Client: The target is a Hedgehog/Intein (Hint) domain-containing protein from Rhodobacterales.

Target sequence: MTIPVSPAMLMGLRDLVQSPIDAKPALETQLIMANLPILTLEGALPAEHLYVGDRVITSIGALPLQAMMPVHLAHPLRVVHLEAYALGSDQTQPCDLFPSQLLKTRQGDMAFARDFIGQRRVRYRNLPQARLLALHFARDVQIFANGLILQAARSVDQAAA

Starting minibinder: MKEFEEKFEELFEKAKNGEISAEEFAKELIELLKEFKEEAKKEGSEEGKFLYLKFLFFESFVKALLDEYRHGESDDKYLVMYIKSAFESFKQ

Predicted starting complex, target first:
């Protein structure tokens, strides 16, 4: 059995080739759907239920959330929809992701959520409105949600200090 | 903050009236946000740090919307309207 290469995967590869030194802009585009359950010391909580200071489990340990900037879009937003188990056995719930959200692949590489379009159980869908959040920490970290490893927004310590 | 809001509304009206394109609107707004972000950082106060983070967030959001637009993922009118909706959230 061979894994098909989708048009979106081919587009993602071309984007990477076109920008070989350009890793920083991707951090600026990391927006999280407000209903996505984020793993914290208190368990999995929807991102919109977090408060500054909450201890979120990250790639380098439990860190306090430094900043959270919400936005509400009253217009239809196209998102990447994952059916349950679309990206692995640990992703037990369906979810929606902002297309530029970076995810850690099983191979350990980072890929945009939109790069998975074309795989079974991964498709675009439109939401009539959306609540989005940027979650900032003192370090550039990855966070855990619904069995997925997500890149958090650019650290505030690097930008604010 | 009021100065930024006034300049935003000027740019938004130009985009709404068709005097500038949606992409030009987004690009000009990003440059405006960089200016206000850096001014907030120079103040060094707690208020300035808070404003810096707000401008940084809004800049990042506009960049994300522009990136989606460039990948052919949204209509021109949605780019301008999404930015306006984000601005209303930003003001709060």
């Amino acid at each position: 059995m061979t894994i098909p290469v989708s048009p979106a995967m081919l587009m993602g590869l071309r984007d990477l080739v076109q920008s070989p030194i350009d890793a920083k802009p991707a951090l600026e585009t990391q927006l999280i759907m407000a209903n996505l359950p984020i793993l914290t010391l208190e368990g999995a909580l929807p991102a919109e239920h977090l408060y500054v200071g909450d201890r979120v489990i990250t790639s380098i340990g439990a860190l306090p959330l430094q900043a959270m900037m919400p936005v509400h879009l009253a217009h239809p937003l196209r998102v990447v929809h994952l059916e349950a188990y679309a990206l692995g056995s640990d992703q037990t719930q369906p979810c929606d992701l902002f297309p530029s959200q970076l995810l850690k692949t099983r191979q350990g590489d980072m890929a945009f959520a939109r790069d998975f379009i074309g795989q079974r159980r991964v498709r675009y869908r439109n939401l009539p409105q959306a609540r989005l959040l940027a979650l900032h920490f003192a370090r550039d970290v990855q966070i855990f949600a619904n069995g997925l490893i997500l890149q958090a927004a650019r650290s505030v310590d690097q930008a604010a200090a | 903050m009021k100065e930024f809001e006034e300049k935003f509304e000027e740019l938004f009206e130009k985009a709404k009236n068709g005097e500038i394109s949606a992409e030009e609107f987004a690009k000009e707004l990003i440059e405006l946000l960089k200016e206000f972000k850096e001014e907030a950082k120079k103040e060094g106060s707690e208020e300035g740090k808070f404003l810096y983070l707000k401008f940084l967030f809004f800049e990042s959001f506009v960049k994300a919307l522009l990136d989606e637009y460039r990948h052919g993922e949204s209509d021109d009118k949605y780019l301008v309207m999404y930015i306006k909706s984000a601005f209303e959230s930003f003001k709060q």

Consultant: All structures and binding effects here come from computation, not measurement.

Client: What does replacing the binder's Ser60 to Ile do?

Consultant: Predicted binding is about unchanged. The starting design has no reliable placement on the target, and this hydrophobic side chain in helix 3 doesn't supply one. The start remains the parent.

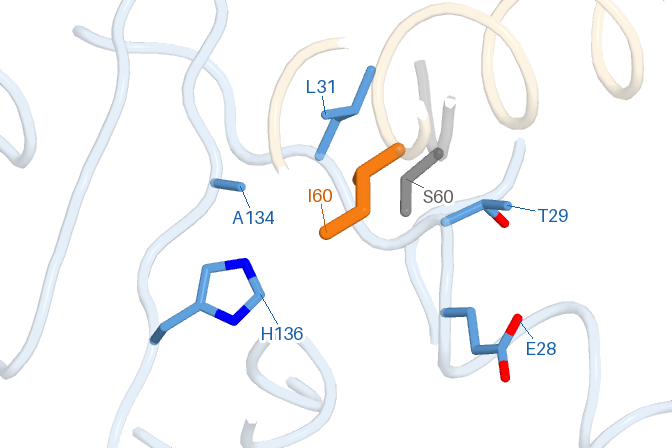
Ser60 to Ile near target Glu28, Thr29 and His136, with the old side chain gray, the new one orange and target residues blue. Here and below, any dashes link polar atoms that lie close in one sampled model; the text goes by what most predictions agree on, which may be fewer bonds.

Client: And Lys54 to Met, in the same helix?

Consultant: The design is about as likely to bind as the parent, by the model. Met54 finds no consistent partner on the target, and the replacement is set aside.

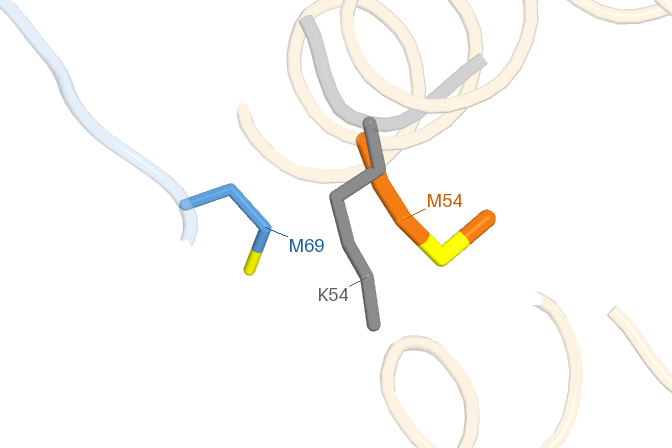
Lys54 to Met, with target Met69.

Client: What about Asp67 to Tyr, further along helix 3?

Consultant: There is no real change in predicted binding. The tyrosine lies against target Arg114 and hydrogen-bonds to it, but this brings no overall gain, so Asp67 stays.

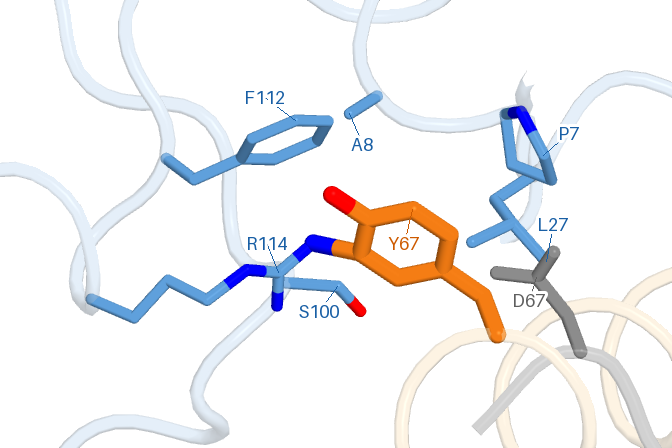
Asp67 to Tyr, with target Ser100, Phe112 and Arg114.

Client: How does Phe61 to Tyr fare?

Consultant: It is predicted to weaken binding. Neither version docks convincingly, so contacts can't explain why. Possibly this helix 3 position dislikes a polar hydroxyl.

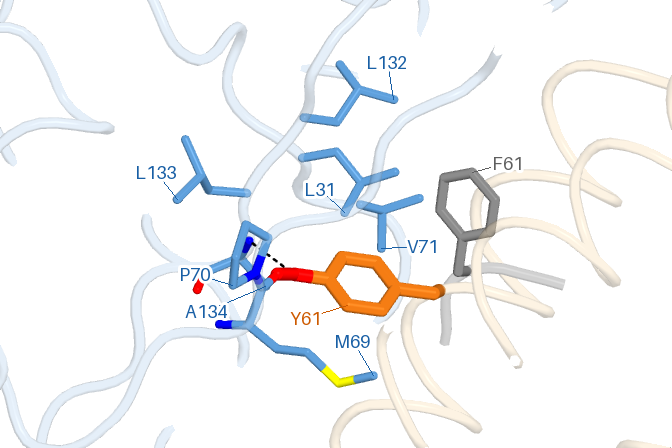
Phe61 to Tyr, with target Leu31, Met69, Val71 and Leu132.

Client: Suppose we take Ser60 to Asp.

Consultant: That design is more likely to bind, by the model, and becomes the parent. A defined pose emerges, with Asp60 touching target Glu28 and forming a salt bridge to target Arg154. Since isoleucine did nothing here, the negative charge probably matters.

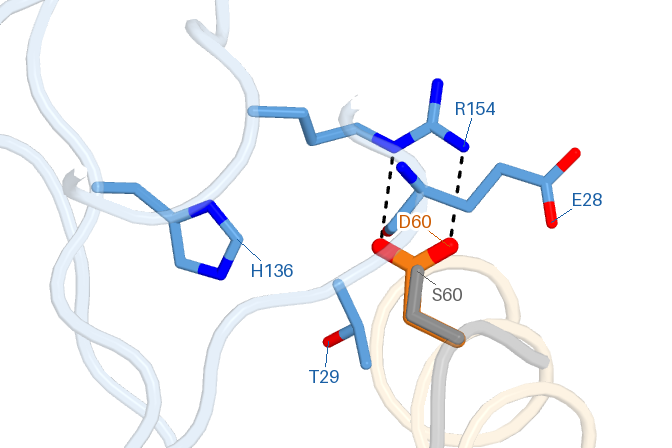
Ser60 to Asp, with target Glu28 and Arg154.

Client: From that parent, what does Leu56 to Ser do?

Consultant: It is predicted to weaken binding greatly. Leu56, a helical turn from Asp60, rests against target Arg154, and with serine the pose becomes uncertain. Arginine has a long hydrocarbon stem that leucine can cover, which a small polar group probably cannot.

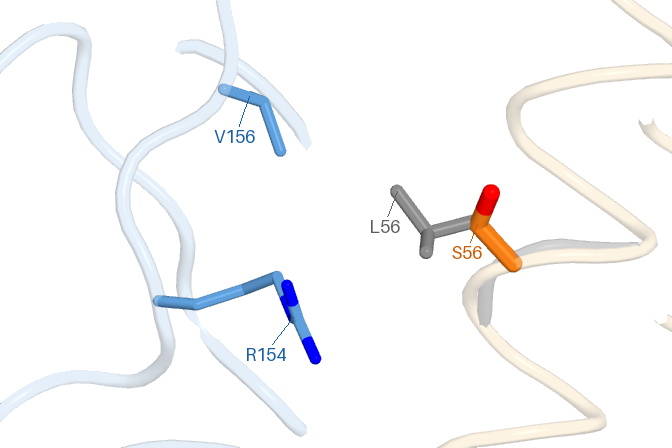
Leu56 to Ser, overlaid on the parent's pose, with target Arg154 and Val156.

Client: And Ala64 to Gly?

Consultant: By the model, the design is less likely to bind. Ala64, in helix 3, nestles against target Thr29 and Leu31, whereas the glycine version has no dependable placement. Losing the methyl may both leave a gap and loosen the helix.

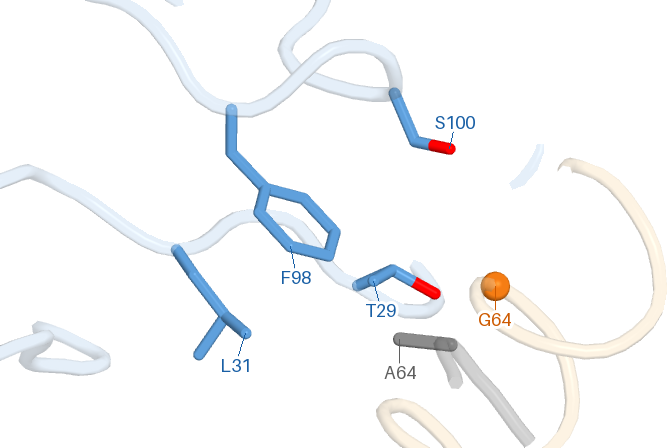
Ala64 to Gly, with target Thr29 and Leu31.

Client: What about Glu73 to Tyr, in the loop after helix 3?

Consultant: Binding is predicted to weaken. Glu73 makes a salt bridge with target Arg78 and a hydrogen bond with target Tyr124. With tyrosine the docking is unresolved, which suggests a neutral ring cannot stand in for that carboxylate.

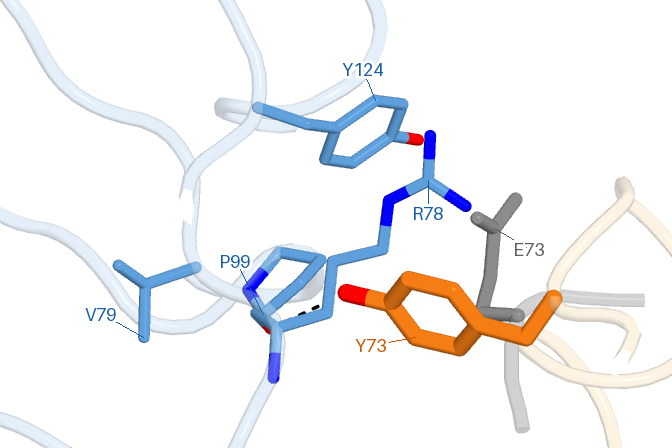
Glu73 to Tyr, with target Arg78, Pro99 and Tyr124.

Client: How about Phe58 to Ala, in helix 3?

Consultant: This design is less likely to bind, by the model, and loses its defined pose. Phe58 only grazes target Met69, so the interface explains little. The ring may instead support the binder's own fold.

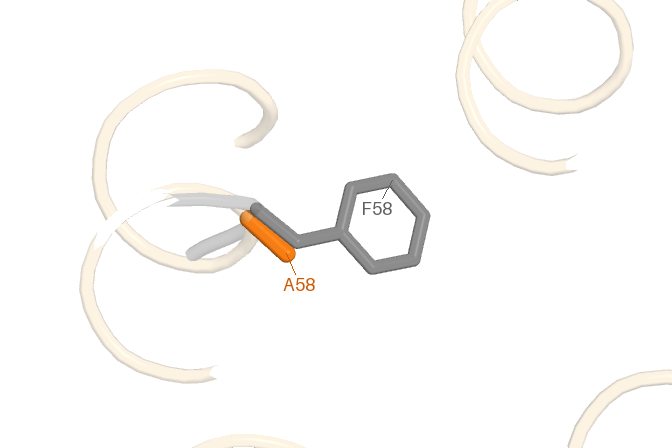
Phe58 to Ala, overlaid on the parent's pose, with no target residue near enough to draw.

Client: What happens with Asp60 to Asn?

Consultant: A large weakening of binding is predicted. Asparagine has nearly the same shape but cannot form the salt bridge to target Arg154, and no trustworthy pose remains. With serine and isoleucine also falling short of aspartate, charge looks like the deciding feature.

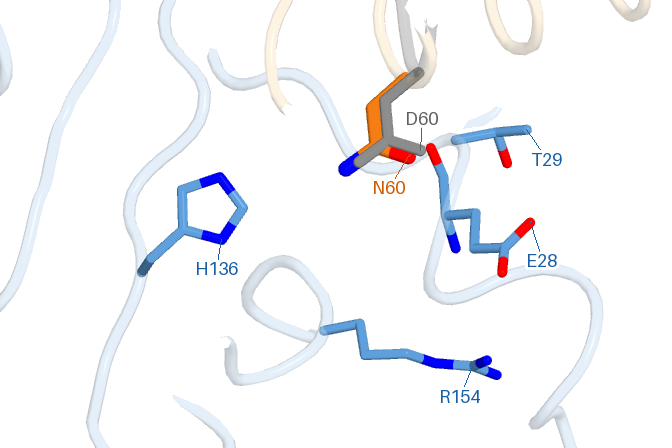
Asp60 to Asn, with target Glu28 and Arg154.

Client: And Phe57 to Leu, in helix 3?

Consultant: It is predicted to strengthen binding, and this design becomes the parent. Phenylalanine touches target Ala67, Met69, His136 and Val156, while leucine keeps just Met69 and His136. Elsewhere, binder Phe58 settles against Met69, binder Lys63 forms a salt bridge with target Glu28, and binder Ala86 reaches target Val71. The smaller hydrophobic side chain may let the helices seat better.

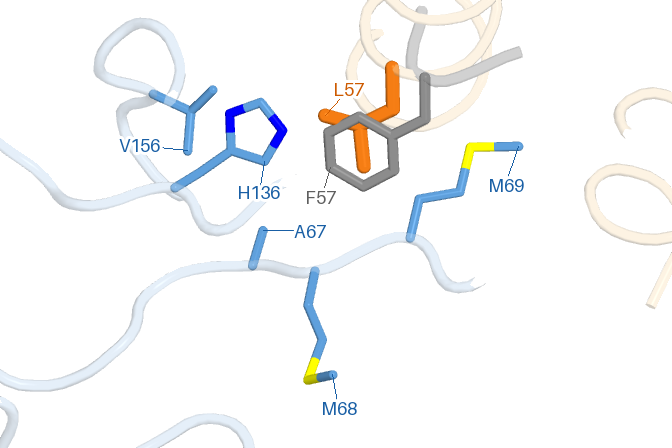
Phe57 to Leu, with target Ala67, Met69, His136 and Val156.

Client: What does Phe61 to Glu do to that parent?

Consultant: The design is far less likely to bind, by the model. Phe61 sits in a hydrophobic patch of target Leu31, Val71 and Leu132, and glutamate leaves the placement in doubt. Burying a charge there is probably costly, and a dislike of polar groups would fit the tyrosine result too.

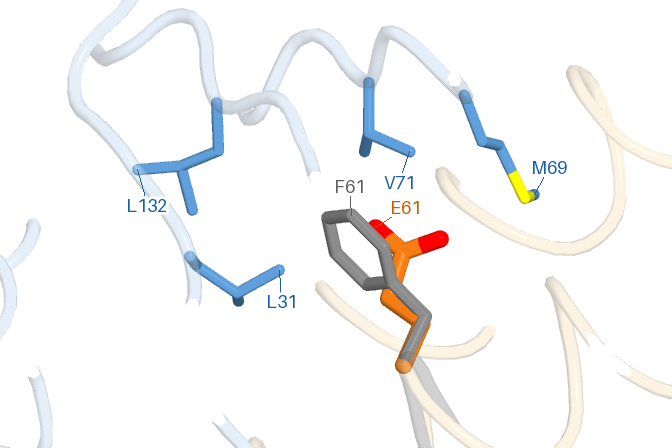
Phe61 to Glu, overlaid on the parent's pose, with target Leu31, Met69, Val71 and Leu132.

Client: What about Lys49 to Phe, early in helix 3?

Consultant: Predicted binding weakens sharply, and the model no longer settles on a pose. Lys49 has no stable target contact in the parent, so the contacts don't account for this.

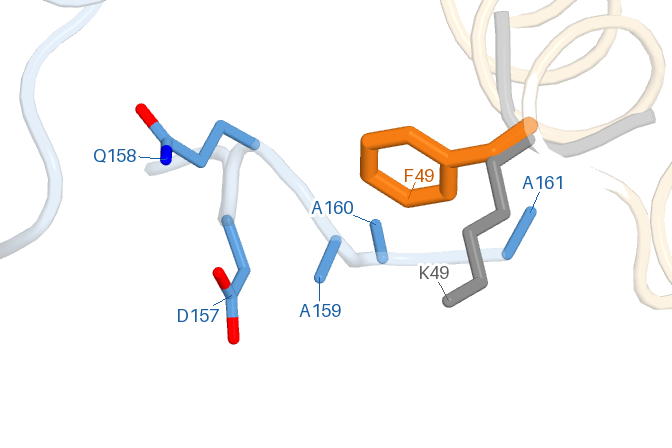
Lys49 to Phe, overlaid on the parent's pose, with target Asp157 through Ala161.

Client: And His71 to Glu, at the other end of that helix?

Consultant: By the model, it makes the design much less likely to bind. His71 leans on target Arg114 and hydrogen-bonds to it, while the glutamate version has no clear docking. An acid might seem to suit arginine, but binder Asp67, Glu68 and Glu73 are nearby, so it may crowd negative charge.

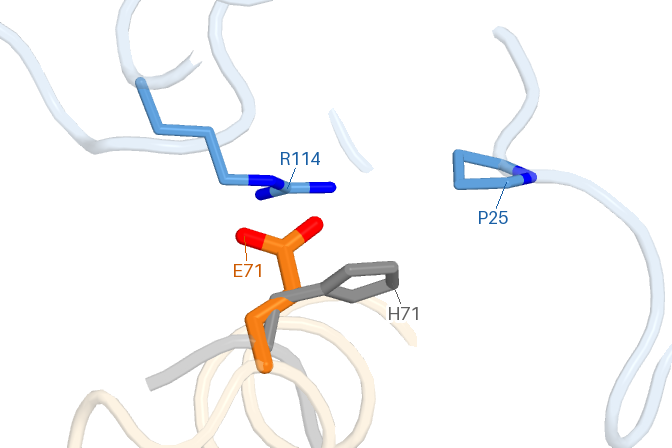
His71 to Glu, overlaid on the parent's pose, with target Pro25 and Arg114.

Client: How does Glu68 to Ser, also in helix 3, come out?

Consultant: It is predicted to strengthen binding greatly, making this design the parent. Glu68 has a salt bridge to target Arg78 and touches target Phe98 and Pro99; serine keeps only the Phe98 contact. Binder Glu73 now lies along Arg78, and binder Phe61 adds target Met69.

There are apparent costs: binder Lys37 nears the like-charged Arg154, Asp60 loses its close packing there while keeping the salt bridge, and binder Tyr82 leaves target His75. Perhaps a small neutral residue fits beside Phe98 well enough to outweigh all this.

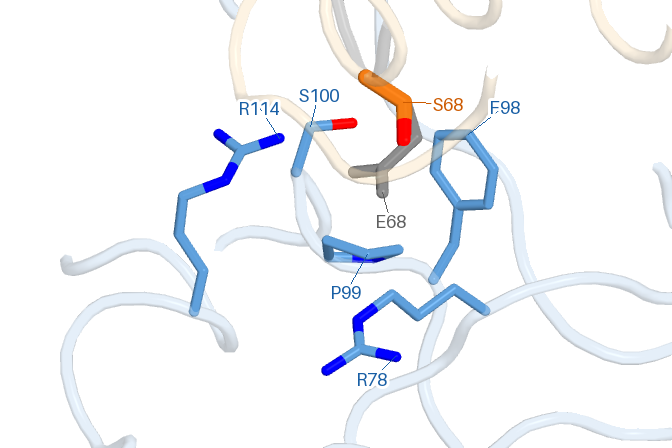
Glu68 to Ser, with target Arg78, Phe98 and Pro99.

Client: And Ala64 to Gln?

Consultant: The design is less likely to bind, by the model, so alanine stays. Glutamine keeps the contacts with target Thr29 and Leu31 and adds hydrogen bonds to Glu28, Ser100 and the Thr29 backbone. Binder Asp60 also meets Thr29 and escapes its like-charge pairing with Glu28. However, binder Lys63 loses its contact and salt bridge with Glu28. Taken with glycine, this suggests alanine's size suits the site.

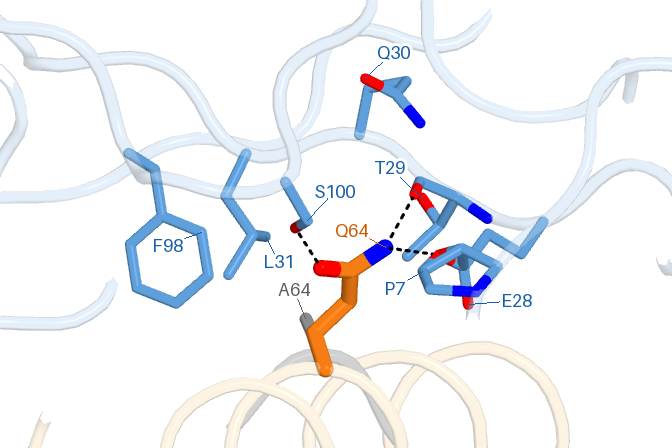
Ala64 to Gln, with target Glu28, Thr29, Leu31 and Ser100.

Client: Which design comes out best overall?

Consultant: The one carrying Ser60 to Asp, Phe57 to Leu and Glu68 to Ser. By the model, it is far more likely to bind than the start, and its interface is confidently predicted.

Final sequence: MKEFEEKFEELFEKAKNGEISAEEFAKELIELLKEFKEEAKKEGSEEGKFLYLKFLLFEDFVKALLDSYRHGESDDKYLVMYIKSAFESFKQ

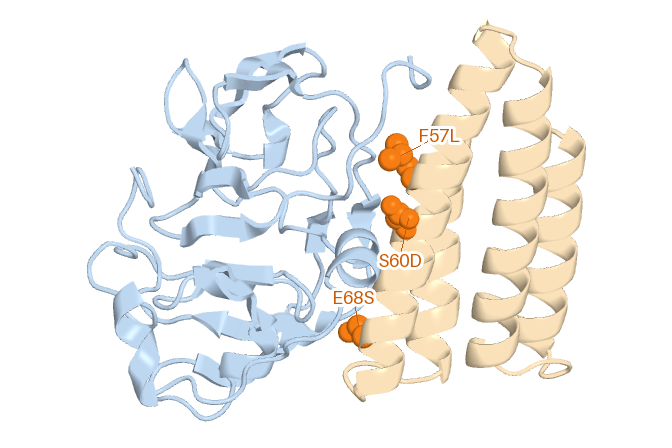
The whole final complex, with the target pale blue, the binder pale orange and the side chains that differ from the start as orange spheres.

Client: So what does this target want from a binder?

Consultant: The predictions favor a hydrophobic face on helix 3: Phe61 against target Leu31, Met69, Val71 and Leu132, the mid-sized Leu57 by Met69 and His136, and Leu56 along Arg154. They prefer small residues at binder positions 64 and 68, with alanine by target Thr29 and serine by target Phe98.

Around that face, they favor an acid at binder position 60 for Arg154, His71 against Arg114, and Glu73, which ends up bridging to Arg114 and hydrogen-bonding to Tyr124. Binder Lys63 and Asp67 add salt bridges to Glu28 and Arg114. Helix 4, left unchanged, extends the interface through Tyr78, Met81, Tyr82, Ala86 and Ser89, along the target stretch from Pro70 to Leu77.

The predictions argue against polar groups at binder positions 56 and 61, neutral residues at 60, glutamate at 68 or 71, tyrosine at 73, and glycine or glutamine at 64. They also favor keeping Phe58 and Lys49, although both make little contact. An extra hydrogen bond or salt bridge does not by itself mean stronger predicted binding.